Edits to a minibinder against a Kribbella cupin

The starting design is a 68-residue helical minibinder that rests its first two helices against a mannose-6-phosphate isomerase-like protein (cupin superfamily) from Kribbella. The structures here are computed, and every statement about binding is a prediction from a modeled interface, not a measurement.

Target sequence: MTNEPIDLRAVLKTFDELWSPRIAARINDYDVRVTHVAGSYIWHVHETTDEFFLVLEGELSIALRDPDERVVSLTPGTVFVVPRGVYHRPFSDAGADIVVIDPAGTPTTGDTHDTLPDHIRTSTGIPLD

Starting design: SSSDLDPDTPEGREFNASARRLLAKYRKLKAAGKLTSSKYRRYLRSAKYKKKNYPKNKIAAAVLKAVQ

Computed backbone of the complex, before any changes:
């Protein structure tokens, strides 16, 4: 594989699965993951790692317990970093395409999480071919 | 079998509110002539996801019907 720029929007066009991140690139020990999202994810926490969110298209909200419950809203081109140890729940009424940066192997459901509903499955990111 | 949300719970009320906000945003963009193909695809995918996850939910069904 030659090292060429990666078109994240092109990667996002290759799949329709929601909440199923693809690993578009790696930098050091971190995945650059791209994901279609819609509806609500679950409350979860990453105890030892921060989690980077950037919106490419659409709108993303992140509910936080920090320490009181609050919501931050992200529009295209905005970034928010959820600090380690902060419980959070991403959600999007009308859907979004987002970039998430986590250490490689980080489960989407975190270290601790609410009981998973049937339609939510843990992922550690799907490599591109 | 699916496990539908009870509309009389906070979770069910929030799901229904989210579905109604999706439809309102869709209609606003469509009426303004600002509904691009990529936005349409995203709205449709979101509506399908809500219906798939809660197949007995009447609001999700109505929203999907309106977007399709």
């Amino acid at each position: 594989m030659t090292n060429e720029p990666i078109d994240l929007r092109a990667v996002l066009k290759t799949f329709d699965e929601l909440w199923s991140p693809r690993i578009a690139a790696r930098i050091n020990d971190y995945d650059v993951r791209v994901t279609h999202v819609a509806g609500s994810y679950i409350w979860h926490v990453h105890e030892t790692t921060d989690e980077f969110f950037l919106v490419l298209e659409g709108e993303l909200s992140i509910a936080l317990r920090d320490p009181d419950e609050r919501v931050v809203s992200l529009t295209p081109g905005t970034v928010f970093v959820v600090p380690r140890g902060v419980y959070h729940r991403p959600f999007s009424d009308a859907g979004a395409d987002i970039v998430v940066i986590d250490p490689a192997g980080t489960p989407t459901t975190g270290d601790t999480h609410d009981t998973l509903p049937d339609h939510i499955r843990t992922s550690t990111g799907i490599p591109l071919d | 079998s699916s496990s539908d949300l009870d509309p009389d719970t906070p979770e069910g009320r929030e799901f229904n509110a989210s579905a109604r906000r999706l439809l309102a945003k869709y209609r606003k963009l469509k009426a303004a002539g600002k509904l691009t193909s990529s936005k349409y695809r995203r709205y449709l995918r979101s509506a399908k996801y809500k219906k798939k996850n809660y197949p007995k939910n009447k609001i999700a069904a109505a929203v999907l019907k309106a977007v399709q």

Both helices meet the target loop that carries Asp93, Ala94 and Gly95. On binder helix 1, Ser18 hydrogen bonds to target Asp93, Arg21 forms a salt bridge with it, and Glu14 brings a like charge nearby. Binder Leu22 lies against the same loop, and Lys25 pairs with target Glu59. On helix 2, Arg42, Tyr43 and Ser46 gather around target Ala94 and Gly95, while Arg45 and Tyr49 reach a patch around target Leu18. Binder Asn53 and Tyr54 rest on target His119. Each trial is compared with the baseline, the best design up to that point.

Trial 1 makes the edit Ser18Gly in helix 1, and predicted affinity decreases. The serine hydrogen bonds to target Asp93, whereas the glycine variant cannot be placed on the target with confidence. Glycine removes the hydroxyl and tends to loosen a helix, and either effect could contribute. The starting design remains the baseline.

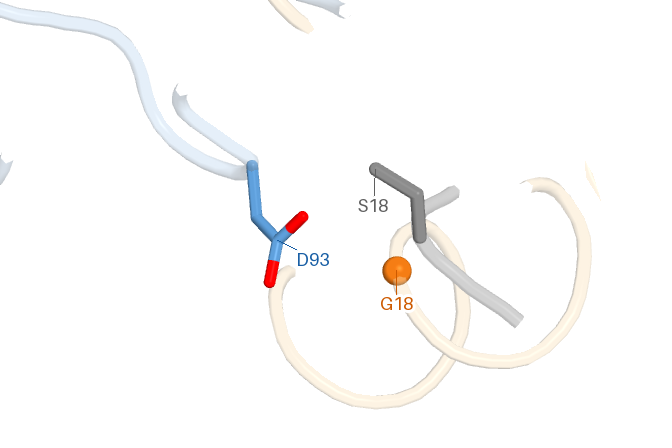
Ser18Gly beside target Asp93, with the old side chain in gray, the new residue in orange and the target in blue. Only one of the repeated predictions is pictured each time, with dashes for its possible hydrogen bonds; the discussion ignores those that don't recur across predictions.

Trial 2, Leu22Ile in helix 1, is predicted to be strongly deleterious. Leucine fits against target Asp93 and Ala94, and with isoleucine no reliable binding mode emerges. The two are equally large and similarly hydrophobic, so shape is the likely issue: isoleucine branches closer to the backbone and may not fill the same space. Leu22 stays.

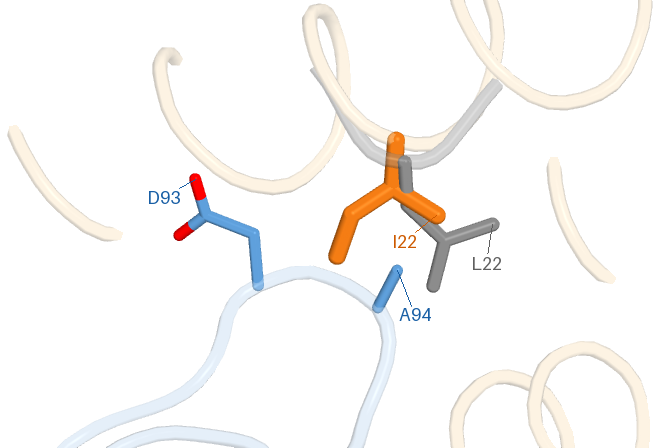
Leu22Ile with target Asp93 and Ala94, the variant superimposed on the earlier design's pose.

Trial 3 introduces Ser18Thr, and predicted affinity is much lower. Threonine keeps a hydroxyl that could in principle bond to target Asp93 as serine does, yet the binder's placement becomes uncertain. The added methyl may crowd the site or turn the hydroxyl away from the carboxylate. The edit is dropped.

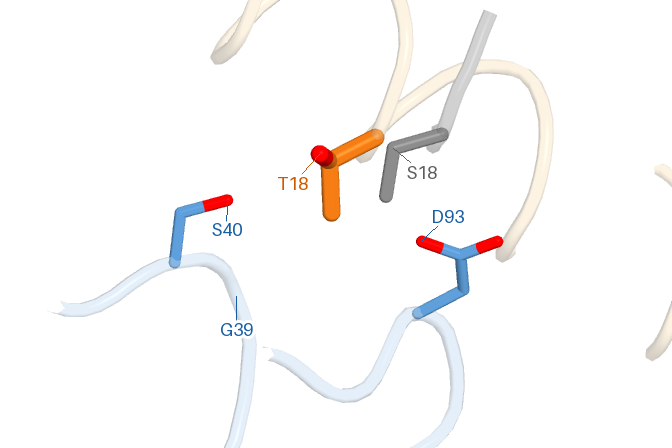
Ser18Thr near target Gly39, Ser40 and Asp93.

Trial 4 is Tyr49Thr in helix 2, and predicted affinity increases. Tyrosine lies against target Leu18, Trp19 and Ala38 and hydrogen bonds to Trp19, while threonine keeps only the Leu18 contact. Elsewhere, salt bridges appear from binder Lys25 to target Asp93 and from binder Arg42 to target Glu57. On the other hand, binder Arg45 loses its salt bridge to target Asp16 and its contacts with His36, and binder Glu11 approaches the like charge of target Asp114. The smaller residue may let the helices settle better, though these mixed changes give no clear explanation. This variant becomes the baseline.

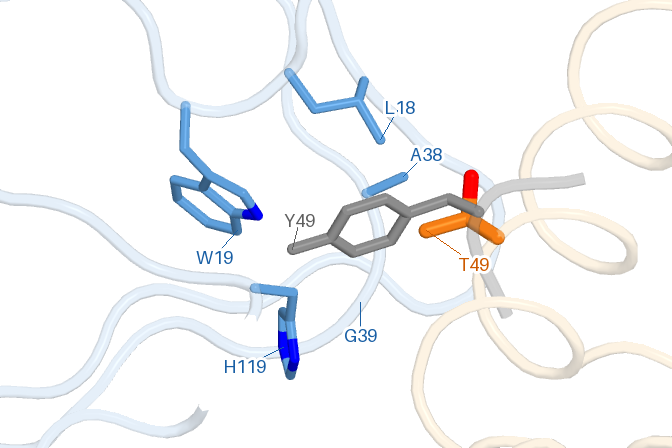
Tyr49Thr with target Leu18, Trp19, Ala38, Gly39 and His119.

Trial 5, Lys50Arg in helix 2, is predicted to be beneficial. Lysine only grazes target Gly39 and Asp93, but arginine hydrogen bonds to the Asp93 backbone. Its longer reach and several hydrogen bond donors probably suit a backbone carbonyl at this distance. The gain comes even though binder Arg45 loses its packing and backbone hydrogen bond with target Asp16. The baseline now carries Tyr49Thr and Lys50Arg.

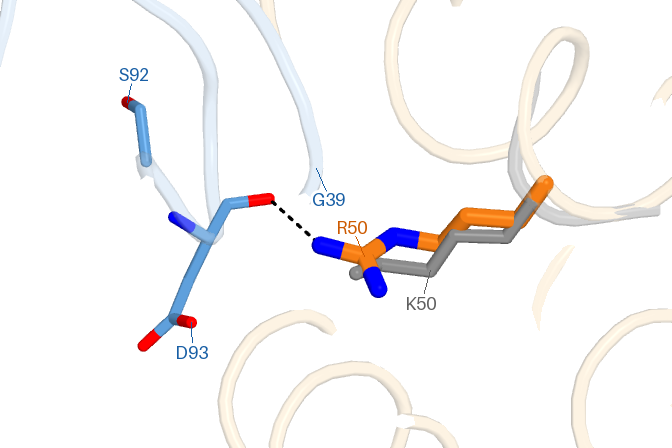
Lys50Arg beside target Gly39, Ser92 and Asp93.

Trial 6 makes Tyr43Gln in helix 2, and the variant is expected to be a much weaker binder. The tyrosine rests on target Ala94, and with glutamine the complex has no dependable arrangement. A flexible polar side chain is probably a poor substitute for a broad ring against the alanine methyl. Tyr43 is retained.

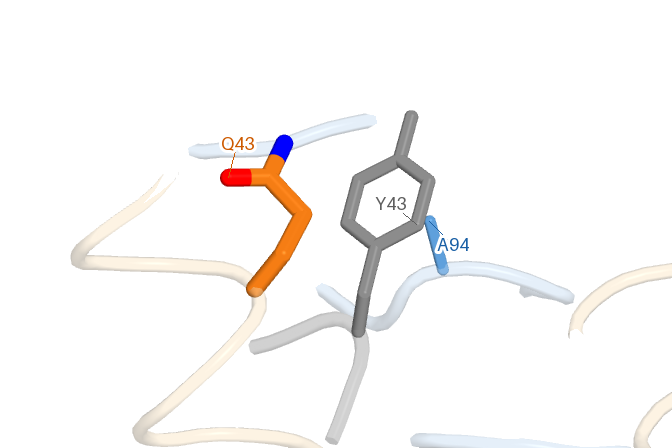
Tyr43Gln next to target Ala94.

Trial 7 tries Tyr43Asp, and predicted affinity decreases sharply. The ring that covers target Ala94 is again removed, and again the binder finds no convincing position. Aspartate also adds negative charge near an acidic surface, but neutral glutamine fares badly too, so loss of the ring is the simpler inference. The baseline is unchanged.

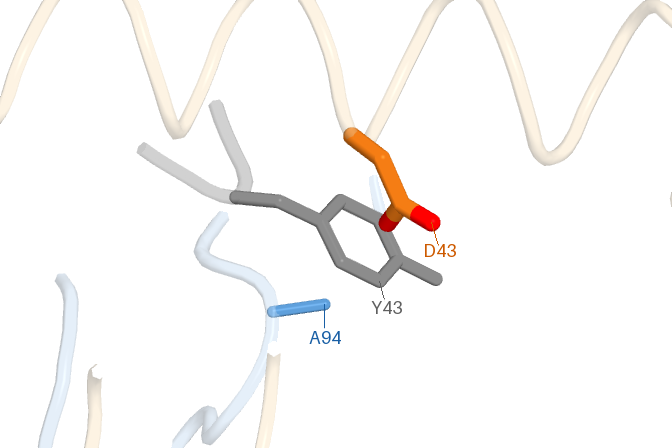
Tyr43Asp next to target Ala94.

Trial 8 places Ser3Leu in the binder's N-terminal loop, and predicted affinity is lower. Neither residue makes lasting contact with the target, so the contacts do not explain the result. Ser3 stays.

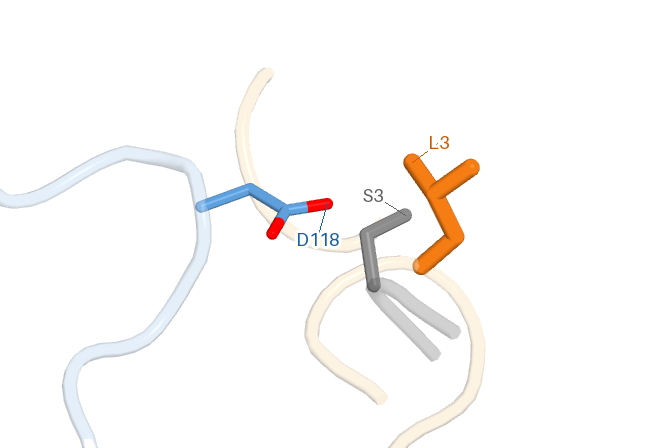
Ser3Leu shown with target Asp118.

Trial 9, Ser18Ala, is predicted to be strongly deleterious. Alanine cannot make serine's hydrogen bond to target Asp93, and the modeled docking becomes unreliable. Because alanine favors helices, the flexibility of glycine cannot be the common cause at this position. Taken together, glycine, threonine and alanine suggest a need for a hydroxyl on a small, unbranched side chain. Ser18 is kept.

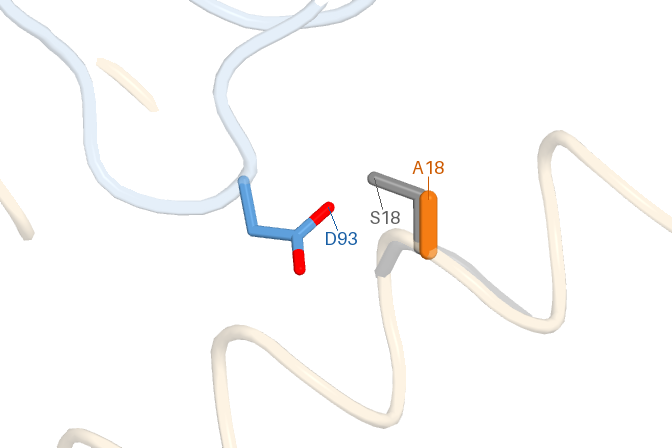
Ser18Ala with target Asp93, the variant overlaid on the earlier design's pose.

Trial 10 brings Ser46Met to helix 2, and predicted affinity is far lower. In this baseline, serine hydrogen bonds to the backbone of target Asp93 and touches Ala94. Methionine lies against Ala94 and Gly95 without that bond, and binder Arg42 loses its contacts with both residues and its salt bridge to target Asp97. The edit appears to trade a close polar contact for bulk that disturbs a neighbor one turn away, and it is discarded.

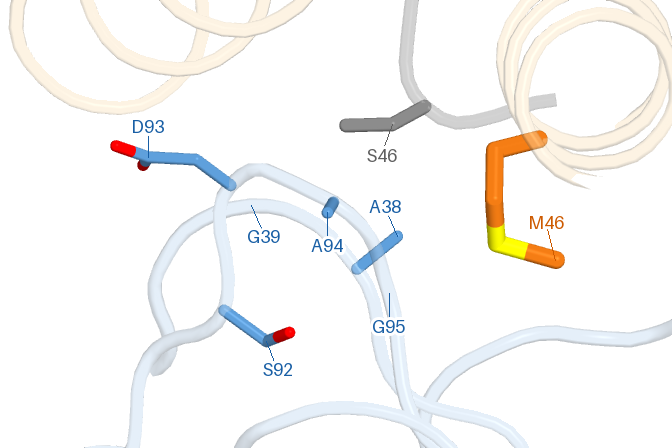
Ser46Met among target Ala38, Gly39 and Ser92 through Gly95.

Trial 11 is Arg21Tyr in helix 1, which is expected to give a much weaker binder. Arginine lies along target Asp93 and forms a salt bridge with it, while the tyrosine variant has no well-defined position on the target. A rigid, neutral ring cannot supply the charge pairing, which probably accounts for the loss. Arg21 remains.

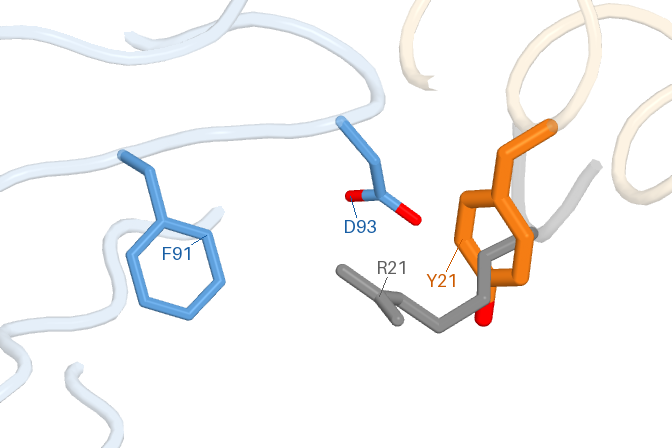
Arg21Tyr beside target Phe91 and Asp93.

Trial 12 reverses a charge in helix 1 with Glu14Lys, and predicted affinity decreases greatly. The glutamate only brushes target Arg89 and Phe91, yet with lysine the binder can no longer be placed reliably. Repulsion from Arg89 is plausible, although such light contact hardly explains the size of the effect. The baseline keeps Glu14.

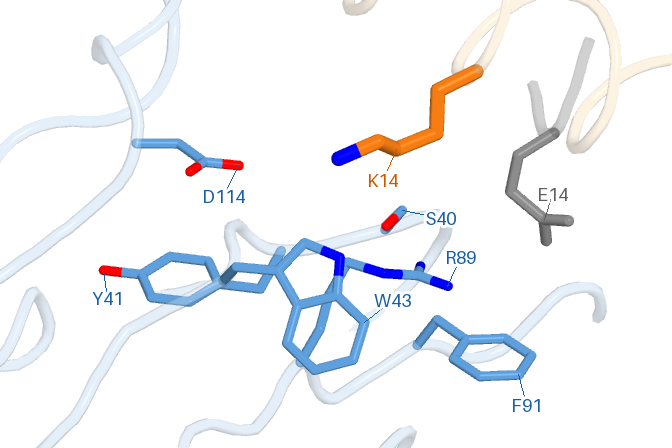
Glu14Lys with target Ser40, Tyr41, Trp43, Arg89, Phe91 and Asp114.

Trial 13, Glu14Leu, is predicted to be deleterious. Leucine retains a glancing contact with target Arg89, and binder Arg45 regains its packing and backbone hydrogen bond with target Asp16. A neutral residue costs less here than a positive one, which fits a favorable attraction between the original glutamate and Arg89. The edit is not carried forward.

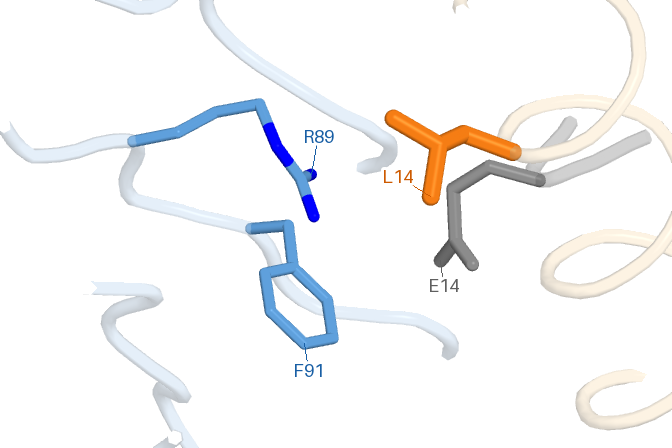
Glu14Leu near target Arg89 and Phe91.

Trial 14 makes Lys58Arg in helix 3, and the variant is expected to be a weaker binder. The charge is the same and neither side chain steadily touches the target, so the interface offers no explanation. Lys58 stays.

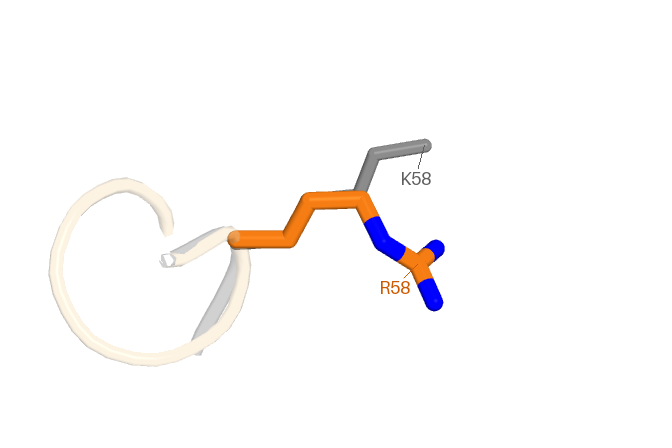
Lys58Arg, with no target residue close enough to be drawn.

Trial 15 introduces Arg42Asn in helix 2, and predicted affinity is higher. Arginine spreads over target Glu57, Ala94, Gly95 and Ala96 and forms a salt bridge with Asp97. Asparagine instead hydrogen bonds to the backbone of Ala94 and Gly95, and binder Lys25 loses its salt bridge to target Asp93. A short amide matched to the loop backbone seems to be worth more here than the lost charge pairs, perhaps because it has less flexibility to give up. The edit joins the baseline.

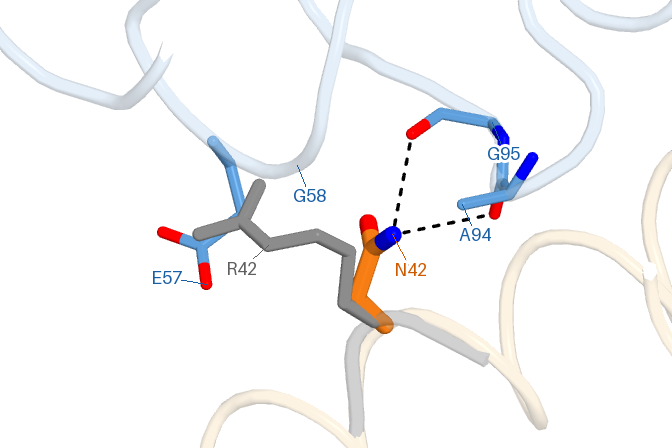
Arg42Asn with target Glu57, Gly58, Ala94 and Gly95, the old binder superimposed on the new pose.

Trial 16, Ser46Ala, is predicted to be strongly deleterious. The serine now hydrogen bonds to the backbone of target Ala94, and without its hydroxyl no trustworthy arrangement is found. Small alanine and large methionine both fare poorly, which points to the missing hydrogen bond more than to size alone. Ser46 is retained.

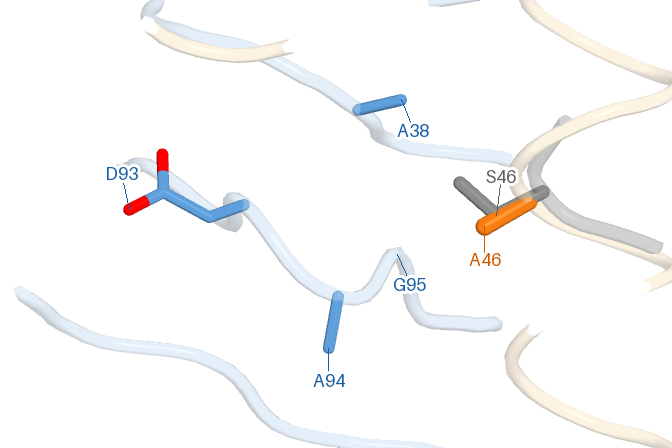
Ser46Ala with target Ala38, Asp93, Ala94 and Gly95, the variant overlaid on the earlier design's pose.

The best design overall is the one from trial 15, carrying Arg42Asn, Tyr49Thr and Lys50Arg. Its predicted affinity is much higher than that of the starting design, and its interface is modeled with confidence.

Final design: SSSDLDPDTPEGREFNASARRLLAKYRKLKAAGKLTSSKYRNYLRSAKTRKKNYPKNKIAAAVLKAVQ

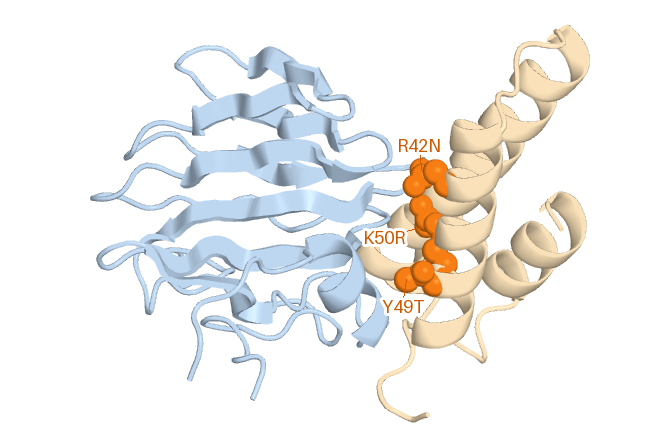
The whole final complex, with the target in pale blue, the binder in pale orange and the side chains that differ from the start as orange spheres.

The predictions favor a binder that holds the target's Asp93 to Gly95 loop by both its side chains and its backbone. On helix 1, that means a small hydroxyl at position 18 and a positive arginine at 21, both directed at target Asp93. On helix 2, it means well-placed hydrogen bonding groups for the loop backbone: a short amide at 42, serine at 46 and arginine at 50. Binder Leu22 and the aromatic Tyr43 provide the nonpolar cover for target Ala94.

Around that core, the predictions prefer threonine to tyrosine at binder position 49, against target Leu18, and glutamate to leucine or lysine at 14. The final model also pairs binder Lys25, Arg45 and Lys52 with target Glu59, Asp97 and Asp16, respectively, and bonds binder Asn53 to the backbone of target Asp16 and Leu18, though no trial tests those binder positions. The predictions disfavor removing the hydroxyl at 18 or 46, branching near the backbone at 18 or 22, exchanging the ring at 43 for a smaller polar group, and giving up the charge at 14 or 21. Close to this loop, even a conservative edit can carry a large predicted cost.